The target was DNA-directed RNA polymerase subunit beta from Nocardia fluminea, possibly a single domain of it.

Target sequence: MTGRITMRAGLVGAVMMPIELAHRVRTTLDVRGVAPLPIIGHPRATMWTFLVRGDIVPVGDPAEVARLWAARVVVIRDGDIALPSPAPDPLMIRTWISPAISAFRPSGSVVLECARQCLAGQPRR

Starting nanobody, numbered sequentially along the chain: DVQLVESGGGSVQAGGSLRLSCAASGRTFSIDEMAWFRQAPGKEREFVVAIEIREGIISYADSVKGRFTISVDNAKDTVYLQMNSLKPEDTAVYYCAAMARVGGIGLGEQYWGLGTQVTVSS

Here is the predicted structure of the unmutated complex.
Amino acid sequence: MTGRITMRAGLVGAVMMPIELAHRVRTTLDVRGVAPLPIIGHPRATMWTFLVRGDIVPVGDPAEVARLWAARVVVIRDGDIALPSPAPDPLMIRTWISPAISAFRPSGSVVLECARQCLAGQPRR
Amino acid sequence: DVQLVESGGGSVQAGGSLRLSCAASGRTFSIDEMAWFRQAPGKEREFVVAIEIREGIISYADSVKGRFTISVDNAKDTVYLQMNSLKPEDTAVYYCAAMARVGGIGLGEQYWGLGTQVTVSS
């Protein structure tokens, strides 16, 4: 109806985070050989969304929950995930940072853990 | 687009109870997670509790575990915080927060209420 393209989360999920954290996560995952990483950019919100496998276990540790909230990390486990339109978008709401060129999706648990490690200030190793 | 309104704050003596409410409203939205934070004068904002709405997974800060209980009325997009055995150190402005997706945007955003004062006197 609106011309929007969406996918239903479930087997595929998403992890959203601010661009600064997202750059560190992408760099770290690239070093670990986790690629390609399908990533949607939200330029006006300065956020990136990693498309992942829907394997993220709920975070039970309250300290980690608080850290993710403070870092504006959002885990999407169900509902619709809006994708960039193939048509031009003059509002620049969504764009591909790294397009999904295959069925491969990184593990959502791996992406989330990487984000947690980056927030803990462990830049080495 | 999403507005969060807290209510139920007030003054109570140590050992007493209060029940906070947080109602979400706005355009079509899907709430993924809701949380309570608090901030005492001169201190950093502190995590109290969060709930993943659809999974029902709850995470309490150690300082409130066993005394505070979060619950959800999904039909009303409202969460409640039952606060029992209140202590003077629970005195703070309590903020409701939500991670929600609005319309067909598909972007998860954090939304914050304006807060409600809780004062616990000894």
């Amino acid at each position: 109806m609106t011309g929007r393209i969406t996918m239903r989360a479930g087997l595929v999920g998403a992890v959203m985070m601010p661009i600064e954290l997202a750059h560190r996560v992408r760099t770290t995952l690239d070093v670990r050989g986790v690629a390609p990483l399908p990533i949607i950019g939200h330029p006006r919100a300065t956020m990136w969304t990693f498309l992942v496998r829907g394997d993220i276990v709920p975070v039970g540790d309250p300290a980690e929950v608080a850290r993710l909230w403070a870092a504006r990390v959002v885990v999407i486990r169900d509902g619709d995930i809006a994708l960039p339109s193939p048509a031009p978008d003059p509002l620049m709401i969504r764009t591909w940072i790294s397009p999904a060129i295959s069925a491969f999706r990184p593990s959502g648990s791996v992406v989330l853990e990487c984000a947690r490690q980056c927030l803990a200030g462990q830049p080495r190793r | 687009d999403v507005q969060l309104v807290e209510s139920g704050g007030g003054s109570v003596q140590a050992g007493g109870s209060l029940r906070l409410s947080c109602a979400a409203s706005g355009r079509t939205f899907s709430i993924d997670e809701m949380a309570w934070f608090r901030q005492a004068p001169g201190k950093e904002r502190e995590f109290v509790v969060a709930i993943e709405i659809r999974e029902g997974i709850i995470s309490y800060a150690d300082s409130v575990k066993g005394r505070f209980t979060i619950s959800v009325d999904n039909a009303k997009d409202t969460v409640y915080l039952q606060m029992n055995s209140l202590k003077p150190e629970d005195t703070a402005v309590y903020y409701c927060a939500a991670m929600a997706r609005v319309g067909g945007i598909g972007l998860g955003e954090q939304y914050w209420g304006l807060g409600t004062q809780v004062t616990v006197s000894s």

All structures were computed, and the effect of each mutation was inferred from those predictions rather than measured.

The first mutant carried L107V in the binder's CDR3, and the predicted effect was positive. Leucine had rested against the target's M16 and H42. Valine kept H42 but exchanged M16 for A45 and M47, suggesting that a shorter hydrophobic side chain fitted this patch better. This mutant became the parent sequence.

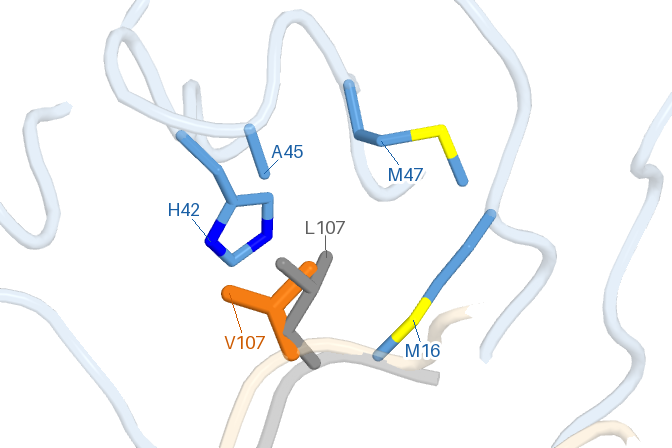
L107V near target M16, H42, A45 and M47, with the old side chain in gray, the new one in orange and target residues in blue. In every panel, a dashed line is a polar contact in that particular model; some don't hold up in repeat predictions, and the text doesn't count them.

A98W, also in CDR3, had a strongly negative predicted effect and was dropped. Like alanine, tryptophan only grazed target W69. Despite some new contacts elsewhere, binder E33 lost its hydrogen bond to W69, E52 its salt bridge to target R77, and M99 its packing on target V73. The bulky ring may have disturbed the neighboring loops.

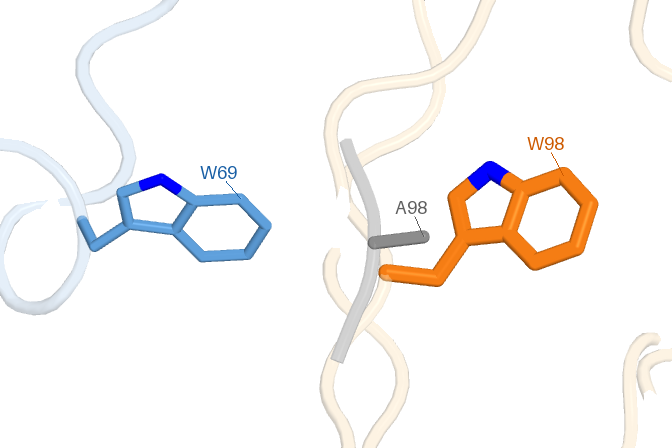
A98W beside target W69.

For D32L+I105V+V107S, the predicted effect was positive. In CDR1, leucine replaced an acid lying loosely against target V74 and I76, and also brushed V75, plausibly a better match for these hydrophobic strand residues. In CDR3, position 105 kept target R4 but lost T6 and A82, while S107 traded the valine's patch for M16. No single mutation could take the credit, and all three entered the parent sequence.

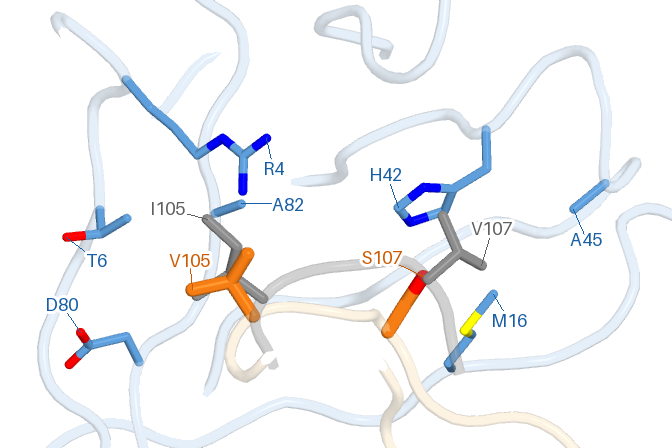
I105V and V107S with target R4, T6, M16, H42, A45, D80 and A82.

The predicted effect of I57S in CDR2 was neutral. Serine lay against target P58 just as isoleucine had, so this contact apparently did not need a large hydrophobic group. The parent sequence kept I57.

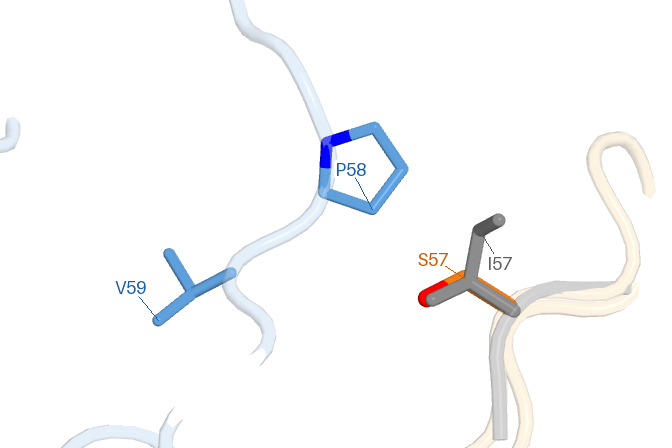
I57S next to target P58 and V59.

S59T, further along CDR2, made no appreciable difference to the prediction. Serine had packed against target G60, P62 and V65 and hydrogen-bonded to the G60 backbone. Threonine retained only P62 and V65, so the bond seemed dispensable, or its loss was offset. S59 stayed.

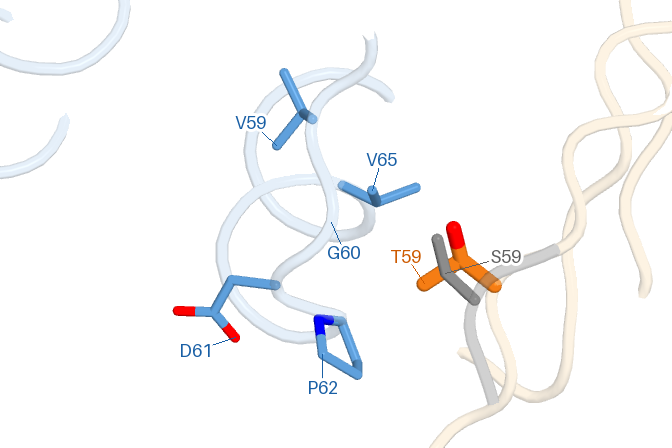
S59T beside target residues V59 through P62, and V65.

S107V restored the earlier valine, with a positive predicted effect. The side chain left target M16 and again nestled against H42, A45 and M47. Valine had now outperformed both leucine and serine in single substitutions, pointing to a site that favored a compact nonpolar group. It also implied that the earlier triple mutant had gained despite its serine. V107 was carried forward.

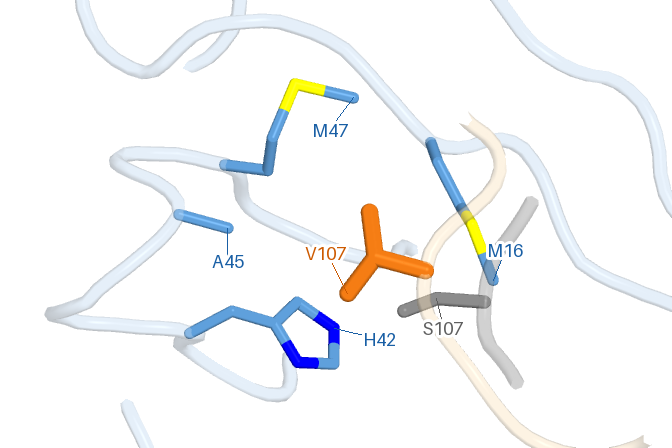
S107V among target M16, H42, A45 and M47.

With R101Y in CDR3, the predicted effect was negative. Both side chains packed against target I76, but the hydrogen bond moved from the backbone of D80 to that of A82. Binder V105 also lost its packing on D80 and A82, gaining a backbone hydrogen bond with target R94. Arginine's flexibility and positive charge may have better suited this acidic stretch, and it was retained.

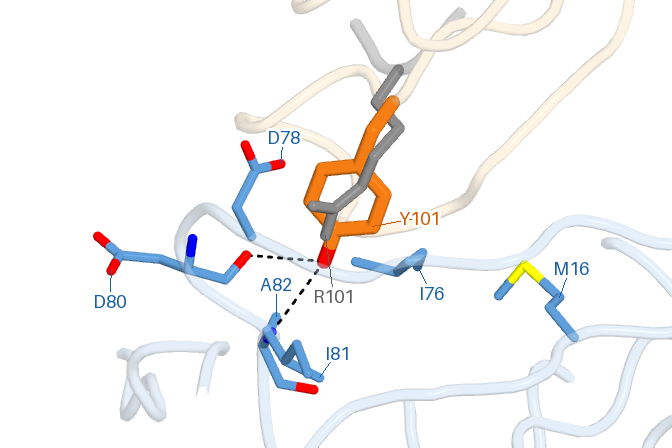
R101Y with target I76, D78, D80, I81 and A82.

R54T in CDR2 was neutral in the prediction. Arginine had lain against target D78 and formed a salt bridge with it, whereas threonine offered a hydrogen bond. An uncharged polar partner appeared sufficient, and the parent sequence was unchanged.

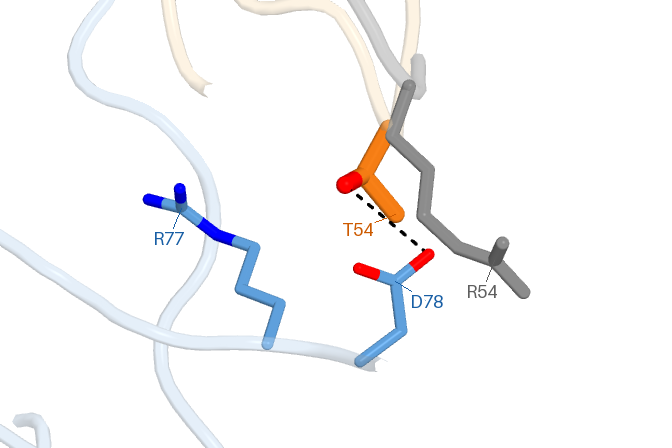
R54T near target R77 and D78.

L32F+A50V+M99V, spanning all three CDRs, had a large negative predicted effect and was discarded. In the parent sequence, L32 had touched target I76, A50 had skimmed V65 and W69, and M99 had packed against W69 and V74. The mutant could not be placed reliably on the target, so its contacts offered no explanation and no single mutation could be blamed.

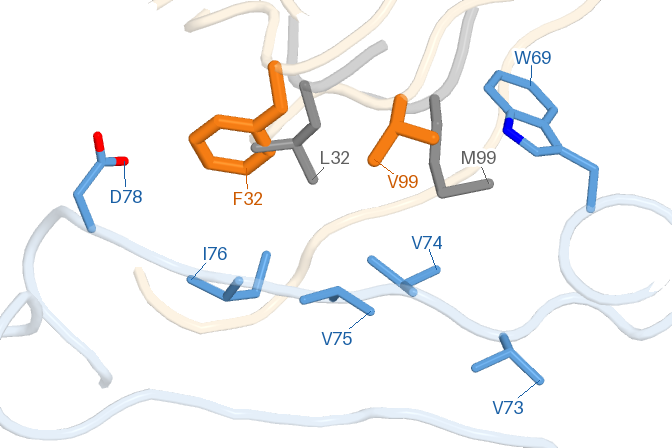
L32F and M99V with target W69, V73 through I76, and D78.

The predicted effect of A35L+M99V+V105Q was also strongly negative. L35 in CDR1 still met target W69, and V99 still met W69 and V74, but Q105 gave up R4, D80 and A82 and merely brushed I93 and R94. The binder shifted, gaining framework contacts with target A66 and R67 while its E33 lost hold of W69. Crowding at W69 or lost packing at position 105 could have contributed. None of these mutations was kept.

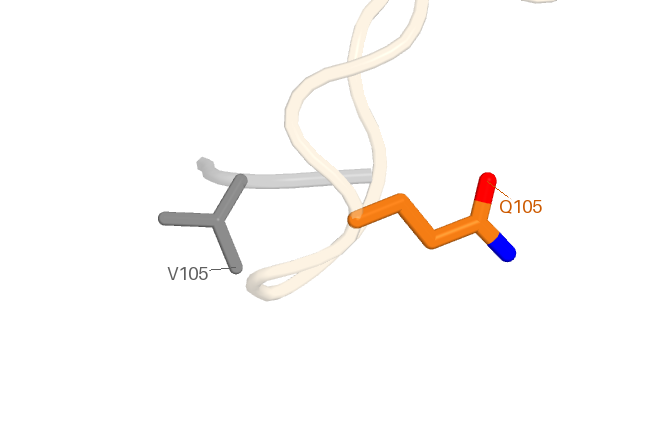
V105Q with the old binder laid onto the new pose, where no target residue was close enough to be drawn.

A98M left the prediction essentially unchanged. Methionine, like alanine, hardly reached target W69, and binder E52 lost its contact with target P58. Set beside A98W, this suggested that the position could accommodate a flexible chain but not a large rigid ring. Alanine remained.

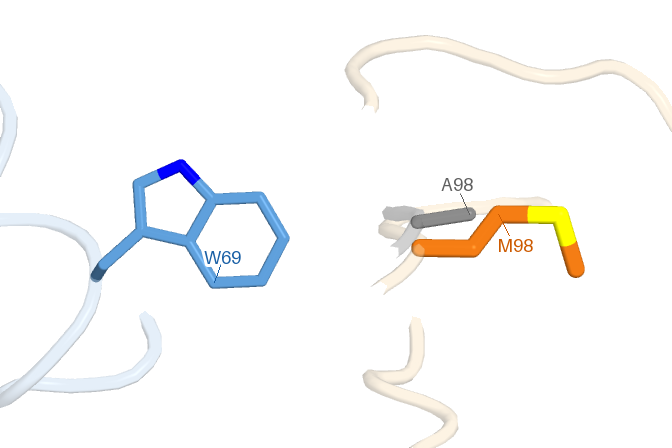
A98M beside target W69.

For R54K, the predicted effect was negligible. Lysine stayed against target D78 without forming the arginine's salt bridge. As with threonine, losing that bridge seemed to cost little, and the parent sequence kept R54.

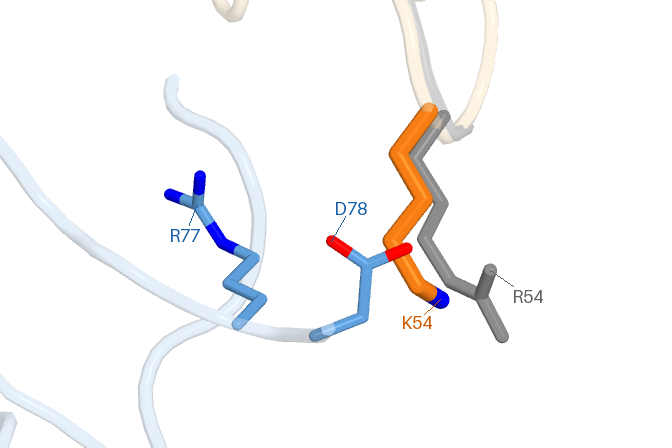
R54K near target R77 and D78.

E52D+R101S+G103K produced a large negative predicted effect and was set aside. In CDR2, position 52 exchanged packing on target P58 for a salt bridge with R77. In CDR3, S101 lost the arginine's contacts with I76 and D80, and position 103 made no lasting contact before or after. Binder V105 also slipped off target D80 and A82, and V107 off M47. A loosened CDR3 was a plausible cause, though the mutations were not tested separately.

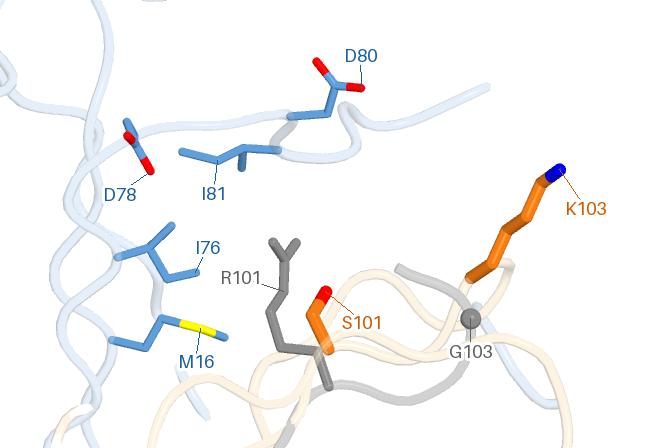
R101S and G103K with target M16, I76, D78, D80 and I81.

L32S+E33F+S59G was strongly negative in the prediction and was not adopted. It replaced the leucine against target I76, the CDR1 glutamate that hydrogen-bonded to W69, and the serine that bonded to the V59 and G60 backbone. No dependable binding position emerged, so the responsible mutation remained unknown.

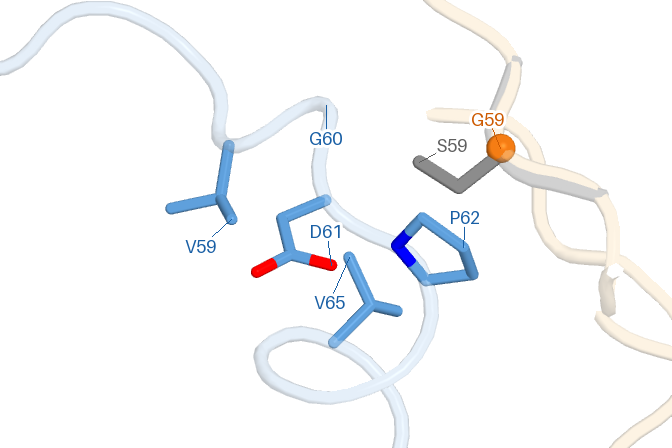
S59G, with the mutant laid onto the earlier design's pose, near target V59 through P62, and V65.

For R54M+R101N+V107T, the predicted effect was negative and large, leaving the parent sequence in place. M54 packed against target R77 and D78 without a salt bridge. N101 only skimmed I76 and D78, and binder V105 again lost D80 and A82. T107, similar to valine in shape but more polar, left the H42, A45 and M47 patch for M16, as serine had. Earlier single mutants made the CDR3 changes the likelier causes, without proving it.

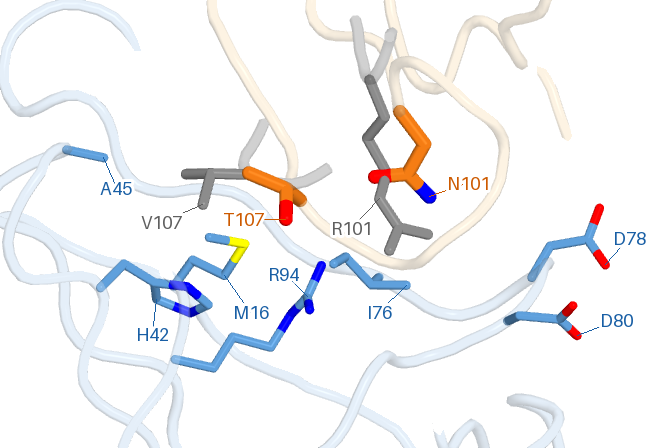
R101N and V107T with target M16, H42, A45, I76, D78, D80 and R94.

The best design overall carried D32L+I105V+L107V. It was predicted to be far better than the start, with moderate confidence in its modelled interface.

Final sequence: DVQLVESGGGSVQAGGSLRLSCAASGRTFSILEMAWFRQAPGKEREFVVAIEIREGIISYADSVKGRFTISVDNAKDTVYLQMNSLKPEDTAVYYCAAMARVGGVGVGEQYWGLGTQVTVSS

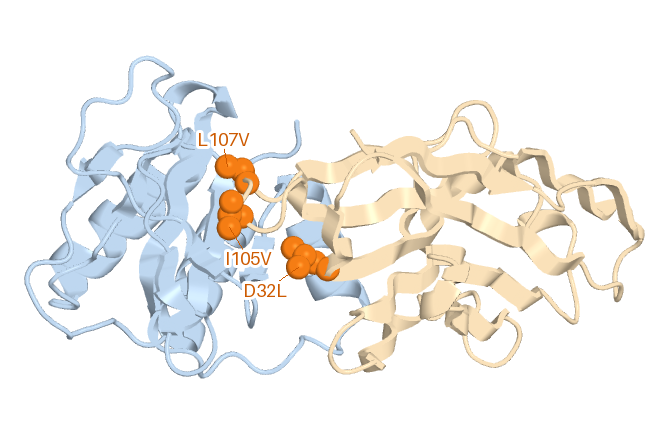
The whole final complex, with the target in pale blue, the binder in pale orange and side chains that differ from the start as orange spheres.

Taken together, the predictions favored a binder that surrounded the target's helical W69. Binder A35, F37, A97 and M99 supplied nonpolar packing there, while E33 and Q110 added hydrogen bonds. Nearby, binder F47 covered target P62, V65 and A66, and E109 paired with target R72. These roles rested on modelled contacts, since none of these positions was mutated alone.

The clearest preferences lay in CDR3: a compact hydrophobic valine at 107 for target H42, A45 and M47, and arginine at 101 for I76 and the D80 backbone. Leucine at 32 and valine at 105 also appeared compatible with the target's strands, although they arrived together. Binder positions 54, 57 and 59 tolerated the single substitutions tried. The predictions argued against a bulky ring at 98, a longer or polar side chain at 107, and replacing R101, every change of which coincided with V105 losing its packing against the target.